Mutations in a minibinder against a bacterial DUF5615 domain-containing protein

The target is a bacterial DUF5615 domain-containing protein, or possibly one domain of it.

Target sequence: MKFLADMPISPKTVMHLRSLGHDVYRISEKGLYRAKDHDIVEIAVIENRVILTMDLDFAAIIAISHMAIPSTVIFRVMDESYENINALLENILPRVGNDLLNGAIVIIEDDRFRIRKLPI

Starting binder sequence: QSLEDLPAPEKIAVFLAFLRRVRADRRSGRLPLSDAELNALESSFADLLLSGPDATDYRDALQ

Co-folded model of the target and the binder:
Amino acid sequence: MKFLADMPISPKTVMHLRSLGHDVYRISEKGLYRAKDHDIVEIAVIENRVILTMDLDFAAIIAISHMAIPSTVIFRVMDESYENINALLENILPRVGNDLLNGAIVIIEDDRFRIRKLPI
Amino acid sequence: QSLEDLPAPEKIAVFLAFLRRVRADRRSGRLPLSDAELNALESSFADLLLSGPDATDYRDALQ
Repeated sequence: MKFLADMPISPKTVMHLRSLGHDVYRISEKGLYRAKDHDIVEIAVIENRVILTMDLDFAAIIAISHMAIPSTVIFRVMDESYENINALLENILPRVGNDLLNGAIVIIEDDRFRIRKLPI
Repeated sequence: QSLEDLPAPEKIAVFLAFLRRVRADRRSGRLPLSDAELNALESSFADLLLSGPDATDYRDALQ
């Protein structure tokens, strides 16, 4: 699967996803650290990437604009270490992969994950 | 017009604008909001985003 990782996502998470066969980069690897949120959303659409992030603002932009893609995975967990994020991804990606391919917002929390199909 | 009367995208836009203002005021020190209080507000926004008939909640999936 193809991902675009926001800056709060650890490079070690990107390396882990690559080791599993995913096509992943952090926005810093493309010199996009000054890009606005709507620019990142547009890039994710063009490149057919799922956004990985720690904040709700990408999902909000996608919802406000009635977009059917990109899918977004948001981590809202107490433990933001790459070890925990990697474990969560290993558990959850196989279960939501089709939803992410078809357009969805996925919010991962400490005791649950939630999915909403796009467009909102 | 009350927030409840707006279509979902407009509700999300109004809440996002409010939340960005709260974050900015907290960051500047104008609003003495705790980390827990801000997190509760962010969680309310997550609930708004995930409200509706197309949303699914998987609690036992992380056990």

Every structure and outcome here reflects a computational prediction of the interface rather than a laboratory measurement.

The first candidate mutates binder leucine 16 to tryptophan and phenylalanine 45 to methionine. Leu16, in the first helix, touches target Ala60, while Phe45, in the second, touches target Leu56 and Ala60. The candidate ranks better than the start and becomes the running best. Met45 keeps those contacts, and Trp16 hydrogen-bonds to target Asp57 and covers Ala60, Ile61 and Ile64. This broader coverage may outweigh the loss of binder Arg20's salt bridge to target Asp57.

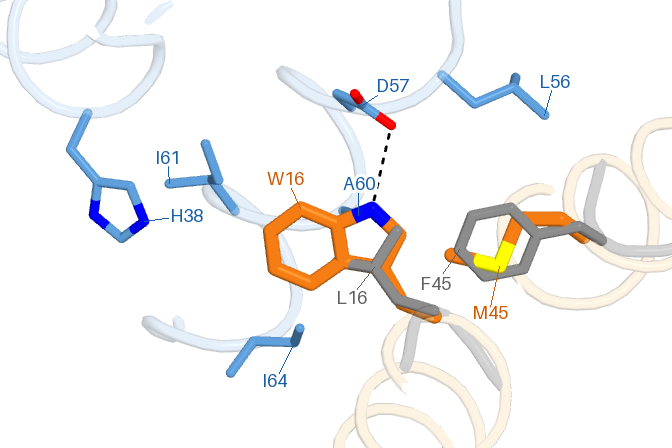
Leucine 16 to tryptophan and phenylalanine 45 to methionine, old side chains gray and new orange, with target Leu56, Asp57, Ala60 and Ile64 in blue. Only one of the repeated predictions is pictured each time, with dashes for its possible hydrogen bonds; only those that persist from model to model count as bonds in the text.

The next mutates leucine 48 to phenylalanine, alanine 61 to glycine and leucine 62 to valine. Binder Leu48 grazes target Arg116; in the tail, Ala61 contacts target Asn91 and Phe113, and Leu62 contacts target Ile92, Asp111 and Arg112. Predicted affinity is lower. Val62 takes over the target Phe113 contact that Gly61 gives up but misses Ile92, suggesting that valine is too short.

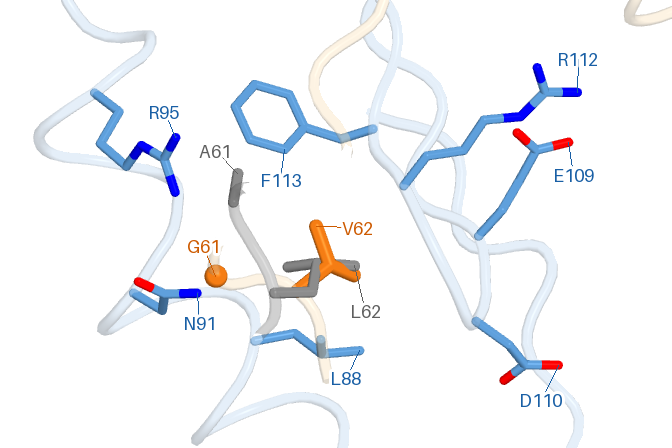
Leucine 62 to valine and alanine 61 to glycine, near target Asn91, Arg112 and Phe113.

The third candidate combines methionine 45 to glutamine, alanine 46 to proline and, in the binder's strand, alanine 55 to aspartate. Met45 meets target Leu56 and Ala60, Ala46 target Leu56, and Ala55 target Arg116. It scores far below the running best. The binder cannot be placed reliably, perhaps because proline disrupts the helix or polar glutamine suits the nonpolar surface poorly.

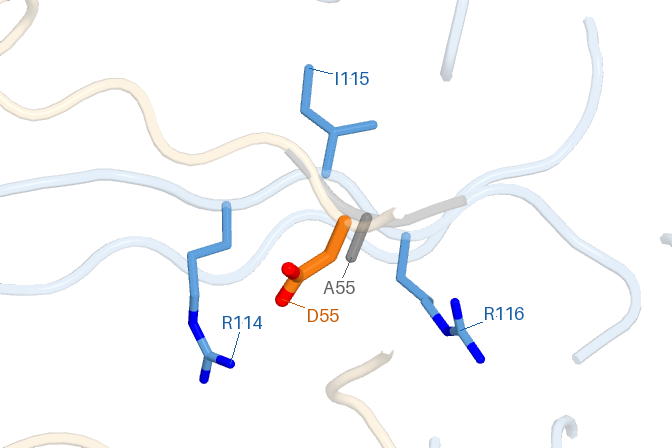
Alanine 55 to aspartate, beside target Arg114, Ile115 and Arg116.

Aspartate 47 to tyrosine, alanine 61 to aspartate and leucine 62 to glutamate follow. Binder Asp47 forms a salt bridge with target Arg114, and the tail pair rests against target residues including Ile92 and Phe113. The predicted effect is strongly negative. None of the new residues holds a lasting contact, and binder Leu50 leaves target Ile115 and Arg116. Losing a charge pair while charging a nonpolar tail probably loosens the interface.

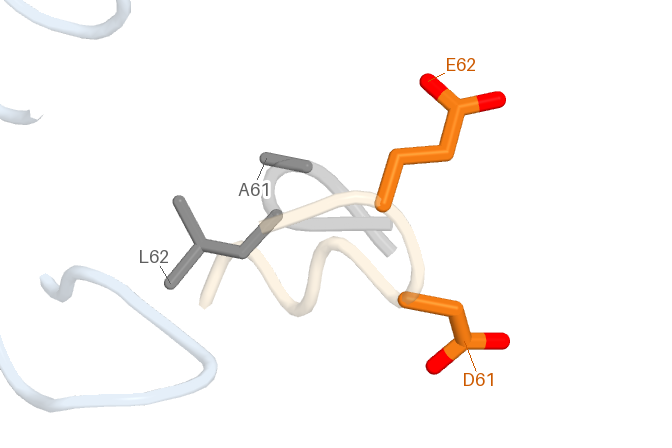
Leucine 62 to glutamate and alanine 61 to aspartate, with the old binder overlaid on the new pose and no target residue near enough to draw.

Another candidate mutates glutamate 42 to lysine and methionine 45 to isoleucine. Glu42 only skims target Leu56 and Arg76, whereas Met45 lies against target Leu56 and Ala60. It ranks far worse. Both new residues make only marginal contact, and binder Trp16 loses its hydrogen bond. Branched isoleucine may fit less well than flexible methionine, and target Arg76 may repel the lysine.

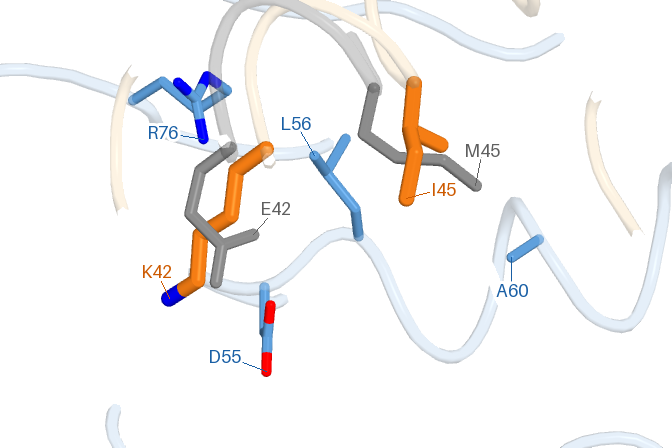
Glutamate 42 to lysine and methionine 45 to isoleucine, near target Leu56, Ala60 and Arg76.

The sixth candidate carries leucine 50 to alanine, tyrosine 58 to histidine and alanine 61 to glycine. Leu50 touches target Ile107 and Arg114 through Arg116, Tyr58 target Phe113 and Ile115, and Ala61 target Asn91 and Phe113. Predicted affinity is higher, and all three mutations are carried forward. Ala50 retains only target Arg114, His58 preserves the strand contacts, and Gly61 keeps its backbone bond to target Asn91. Binder Asp60 gains a salt bridge and backbone hydrogen bond with target Arg95, so the smaller residues may together let the tail settle differently.

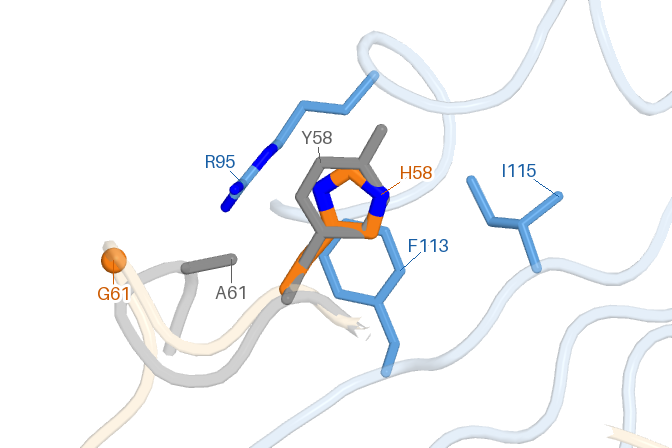
Tyrosine 58 to histidine and alanine 61 to glycine, with target Arg95, Phe113 and Ile115.

Tryptophan 16 to leucine and methionine 45 to isoleucine alter the pair covering target Leu56, Asp57, Ala60, Ile61 and Ile64. The result is inferior by the score. Leu16 reaches only target Ala60, and Ile45 only target Leu56. New salt bridges from binder Arg20 and Glu42 apparently fail to offset the reduced packing and other losses, including binder Asp60's salt bridge.

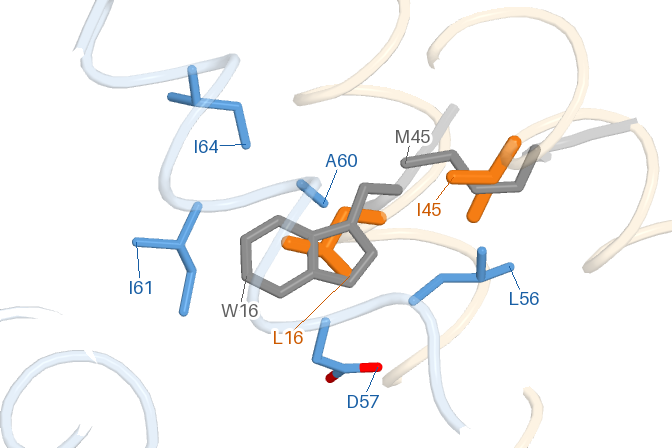
Tryptophan 16 to leucine and methionine 45 to isoleucine, facing target Leu56, Asp57, Ala60 and Ile64.

Next come tryptophan 16 to alanine, leucine 48 to glutamine and glycine 61 to asparagine. Trp16 spans the target helix from Asp57 to Ile64, Leu48 brushes target Arg116, and the Gly61 backbone bonds to target Asn91. Predicted affinity is much lower. Ala16 hardly reaches target Ala60, Gln48 stays peripheral, and Asn61 loses the backbone bond. Removing the large indole ring is plausibly a major cost, although it is not tested alone.

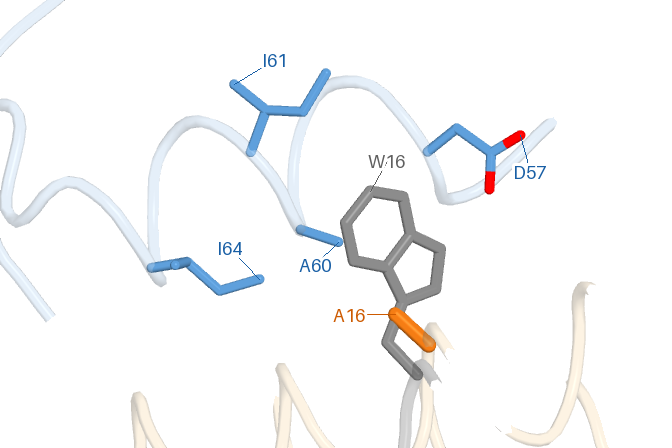
Tryptophan 16 to alanine, opposite target Asp57, Ala60, Ile61 and Ile64.

The ninth candidate mutates alanine 8 to glutamine and aspartate 47 to proline. Ala8, in the first helix, lightly touches target Arg116 and Ile120, while Asp47 pairs with target Arg114. It ranks far worse. Gln8 hydrogen-bonds to target Arg116 and meets Ile120, but Pro47 forms no salt bridge and binder Leu49 loses its backbone bond. Proline, lacking an amide hydrogen, probably distorts the helix.

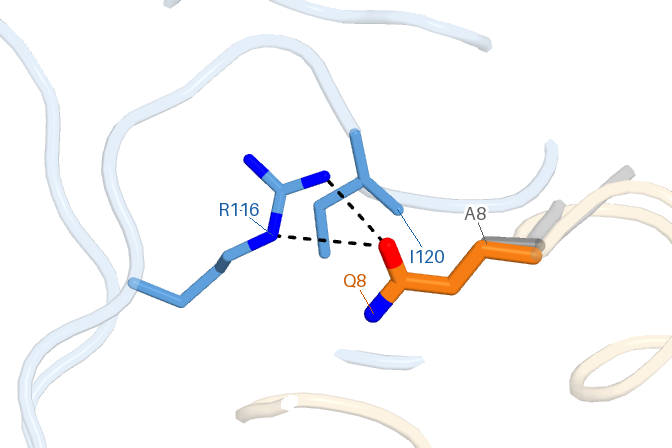
Alanine 8 to glutamine, near target Arg116 and Ile120.

Alanine 13 to valine and leucine 48 to lysine change residues that respectively contact target Ile64 and graze target Arg116. The predicted effect is negative. Those contacts persist, but binder Ile12 leaves target Ala60 and binder Trp16 loses its hydrogen bond. Valine may shift the first helix, or lysine may repel the arginine; the contacts do not settle the cause.

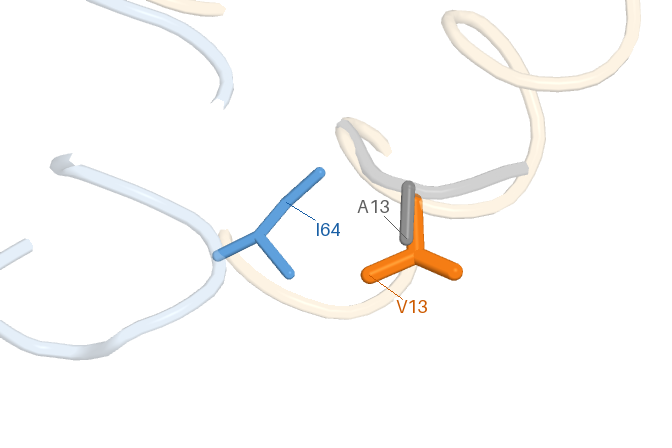
Alanine 13 to valine, beside target Ile64.

The following candidate pairs alanine 13 to glutamate with leucine 49 to valine. Ala13 meets target Ile64, while Leu49 touches target Leu56 and Ala59 and has a backbone hydrogen bond with Arg116. It ranks about level with the running best and is not retained. Glu13 still touches target Ile64, and Val49 trades target Leu56 for Ile105 and Ile107, so gains and losses may roughly cancel.

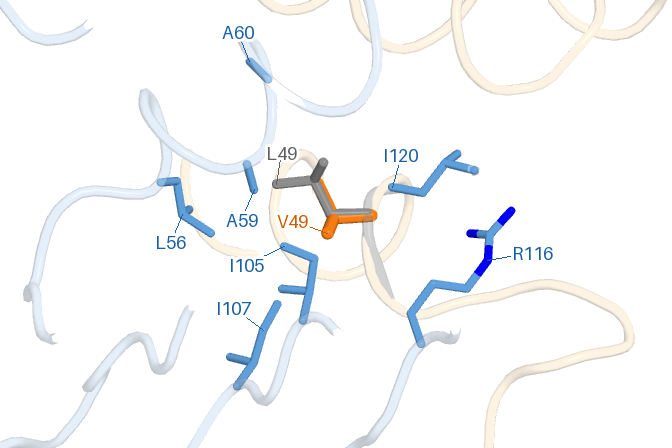
Leucine 49 to valine, among target Leu56, Ala59, Ile105 and Ile107.

Candidate twelve combines alanine 13 to valine, alanine 46 to valine and leucine 49 to phenylalanine. Between them, the old residues touch target Ile64, Leu56, Ala59 and Arg116. It scores far below the running best. Val46 adds target Arg76 and Ile107, and Phe49 adds target Ala60 and Ala63 but loses the backbone bond. Binder Ile12 and Met45 leave target Ala60, and binder Trp16 loses its hydrogen bond, suggesting that the added bulk crowds out neighbors.

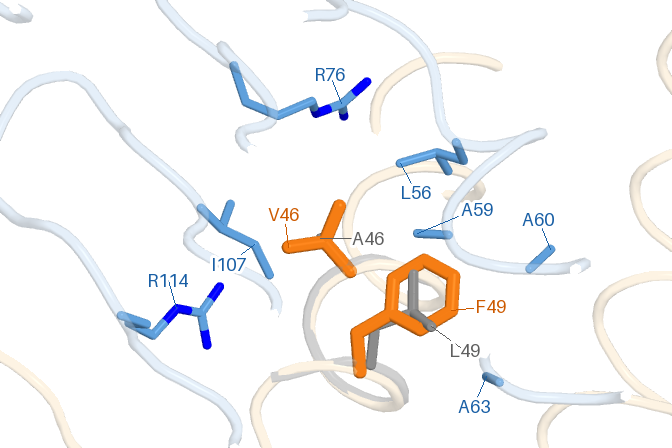
Leucine 49 to phenylalanine and alanine 46 to valine, with target Leu56, Ala60, Ala63 and Ile107.

Glutamate 42 to proline, methionine 45 to arginine and arginine 59 to glutamate are tested together. Glu42 is peripheral, Met45 covers target Leu56 and Ala60, and Arg59 pairs with target Asp111 while lying against Arg112. The predicted effect is strongly negative. No dependable arrangement emerges, though a helical proline, a charge facing nonpolar residues and a reversed charge beside target Asp111 could each contribute.

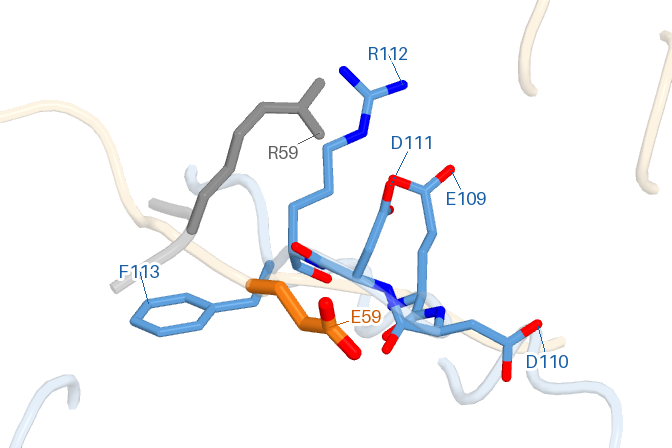
Arginine 59 to glutamate, overlaid on the earlier design's pose near target Asp111 and Arg112.

Another candidate carries alanine 46 to serine, leucine 48 to isoleucine and glycine 61 to asparagine. Ala46 rests on target Leu56, Leu48 skims target Arg116, and Gly61 bonds to target Asn91. It ranks worse. All three replacements make only glancing contact, so the lost nonpolar packing at binder position 46 and backbone bond at 61 are plausible causes.

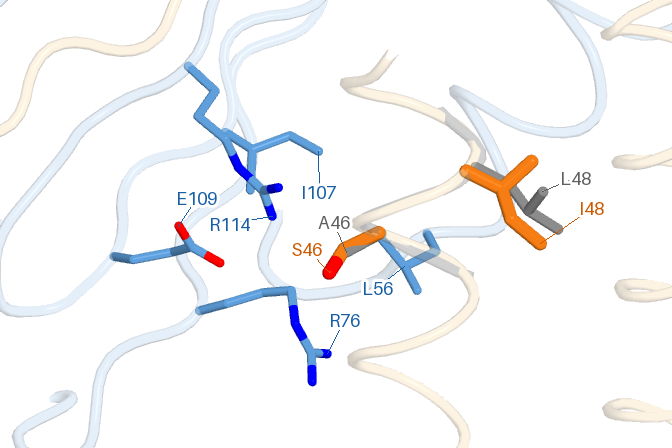
Alanine 46 to serine and leucine 48 to isoleucine, near target Leu56, Arg76 and Ile107.

The next mutates proline 9 to alanine, isoleucine 12 to methionine and alanine 50 to arginine. Pro9 touches target His66 and Ile120, Ile12 target Ala60, Ala63 and Ile64, and Ala50 target Arg114. It is far inferior by the score. Its placement is too uncertain to assign contacts, but arginine beside target Arg114 could be repulsive, and the first helix may fit less well.

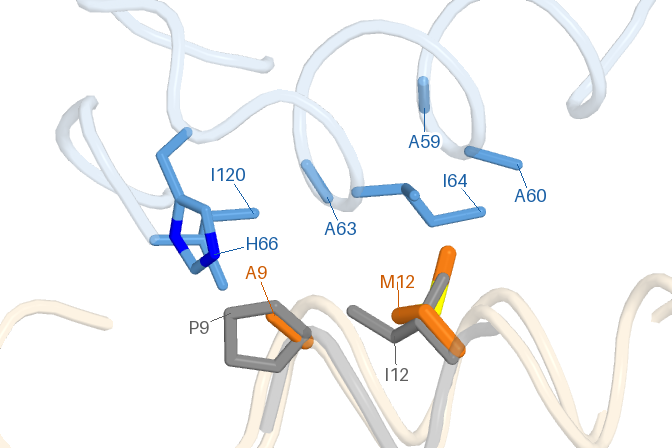
Isoleucine 12 to methionine and proline 9 to alanine, with target Ala63, Ile64, His66 and Ile120.

Candidate sixteen has glutamate 42 to proline, alanine 55 to glutamate and threonine 56 to serine. Glu42 brushes target Leu56 and Arg76, Ala55 touches target Arg116, and Thr56 pairs backbone to backbone with target Ile115. Predicted affinity is much lower. The modelled complex is unreliable; proline may break the helix, and serine favors strands less than threonine does.

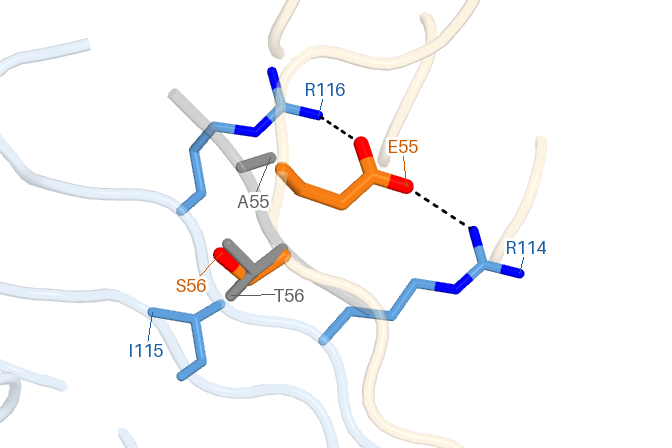
Alanine 55 to glutamate and threonine 56 to serine, alongside target Arg114, Ile115 and Arg116.

Lysine 11 to glutamine, serine 51 to glutamate and aspartate 54 to asparagine follow. Lys11 has no consistent partner; in the loop before the binder's strand, Ser51 has a backbone bond with target Arg116 and Asp54 touches target Lys117. The candidate scores above the running best and replaces it. Glu51 adds a salt bridge to target Arg114, Asn54 gains a hydrogen bond between its backbone and that of target Lys117, and Gln11 remains unengaged. The loop probably complements this basic target strand better, although no mutation is isolated.

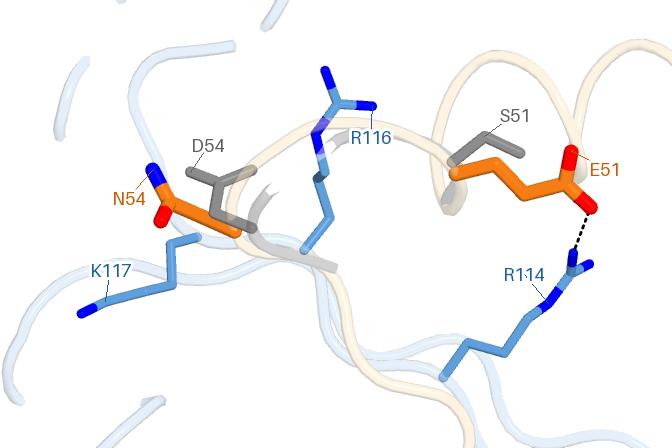
Aspartate 54 to asparagine and serine 51 to glutamate, with target Arg114, Arg116 and Lys117.

A further candidate mutates asparagine 39, aspartate 47 and glycine 52 to tyrosine. Asn39 hydrogen-bonds to target Arg76, Asp47 pairs with target Arg114, and Gly52 grazes target Arg116. It ranks far worse. Tyr39 merely rests against target Arg76, and Tyr47 cannot form the salt bridge. Tyr52 gains a backbone bond, but binder Glu51 and Asn54 lose theirs, suggesting that the rings disturb the loop's polar network.

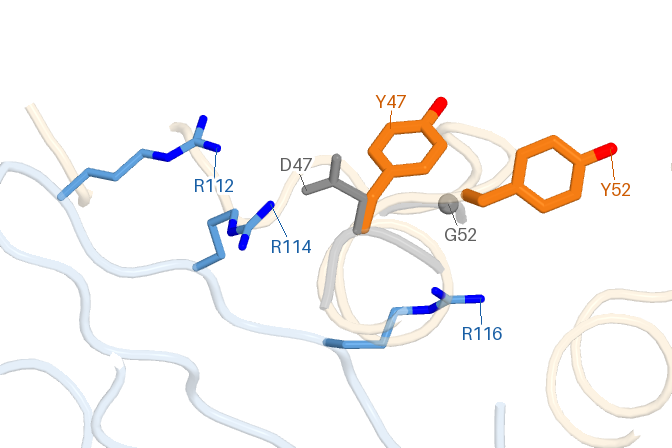
Aspartate 47 to tyrosine and glycine 52 to tyrosine, near target Arg112, Arg114 and Arg116.

Aspartate 47 to glutamate and arginine 59 to methionine alter the salt-bridge partners of target Arg114 and Asp111, respectively. The predicted effect is negative. Glu47 bridges target Arg112 and Arg114 but approaches the like-charged Glu109, while binder Glu51 loses its salt bridge. Met59 touches target Arg112 without pairing with Asp111. A poorer overall match of charges is the likely reason.

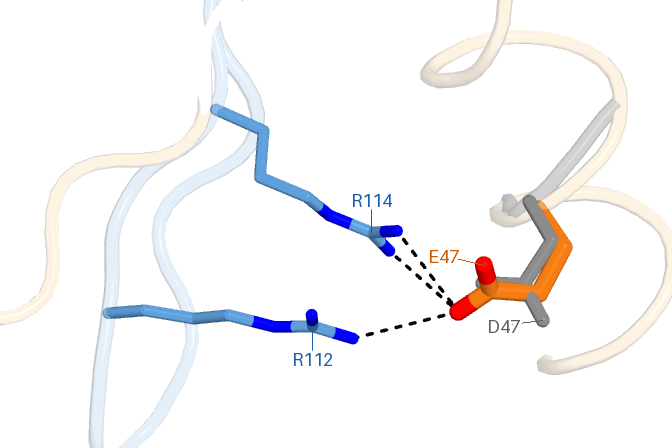
Aspartate 47 to glutamate, beside target Arg112 and Arg114.

The overall best is the seventeenth candidate, which ranks far better than the start and has a confidently predicted interface. It carries the new residues Gln11, Trp16, Met45, Ala50, Glu51, Asn54, His58 and Gly61.

Final binder sequence: QSLEDLPAPEQIAVFWAFLRRVRADRRSGRLPLSDAELNALESSMADLLAEGPNATDHRDGLQ

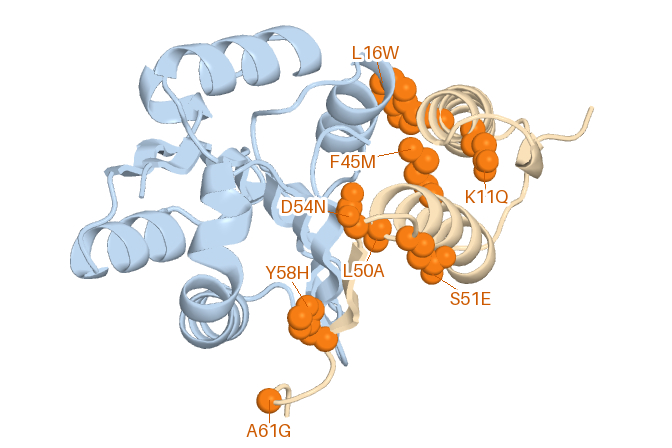
The final complex, target pale blue and binder pale orange, with side chains that differ from the start as orange spheres.

The predictions favor a binder that covers the target helix from Leu56 to Ile64 with closely fitted, largely nonpolar side chains. On the binder, this means a large aromatic hydrogen-bond donor at 16, flexible methionine at 45, small alanine at 46 and an aliphatic residue at 49, supported by Pro9 and Ile12.

Along the target strand from Arg112 to Lys117, they favor backbone pairing through binder Asn54, Thr56 and His58, with acidic binder residues at 47, 51 and 57 facing target Arg114 and Arg112. In the binder's tail, the favored arrangement sets Arg59 against target Asp111, Asp60 against target Arg95, Gly61 by target Asn91 and Leu62 on target Ile92.

Because mutations are always grouped, the features to avoid are inferences. The predictions disfavor proline within the binder's second helix, smaller residues at 16, polar or beta-branched residues at 45, combined bulk at 46 and 49, replacement of Asp47, and paired acids at 61 and 62.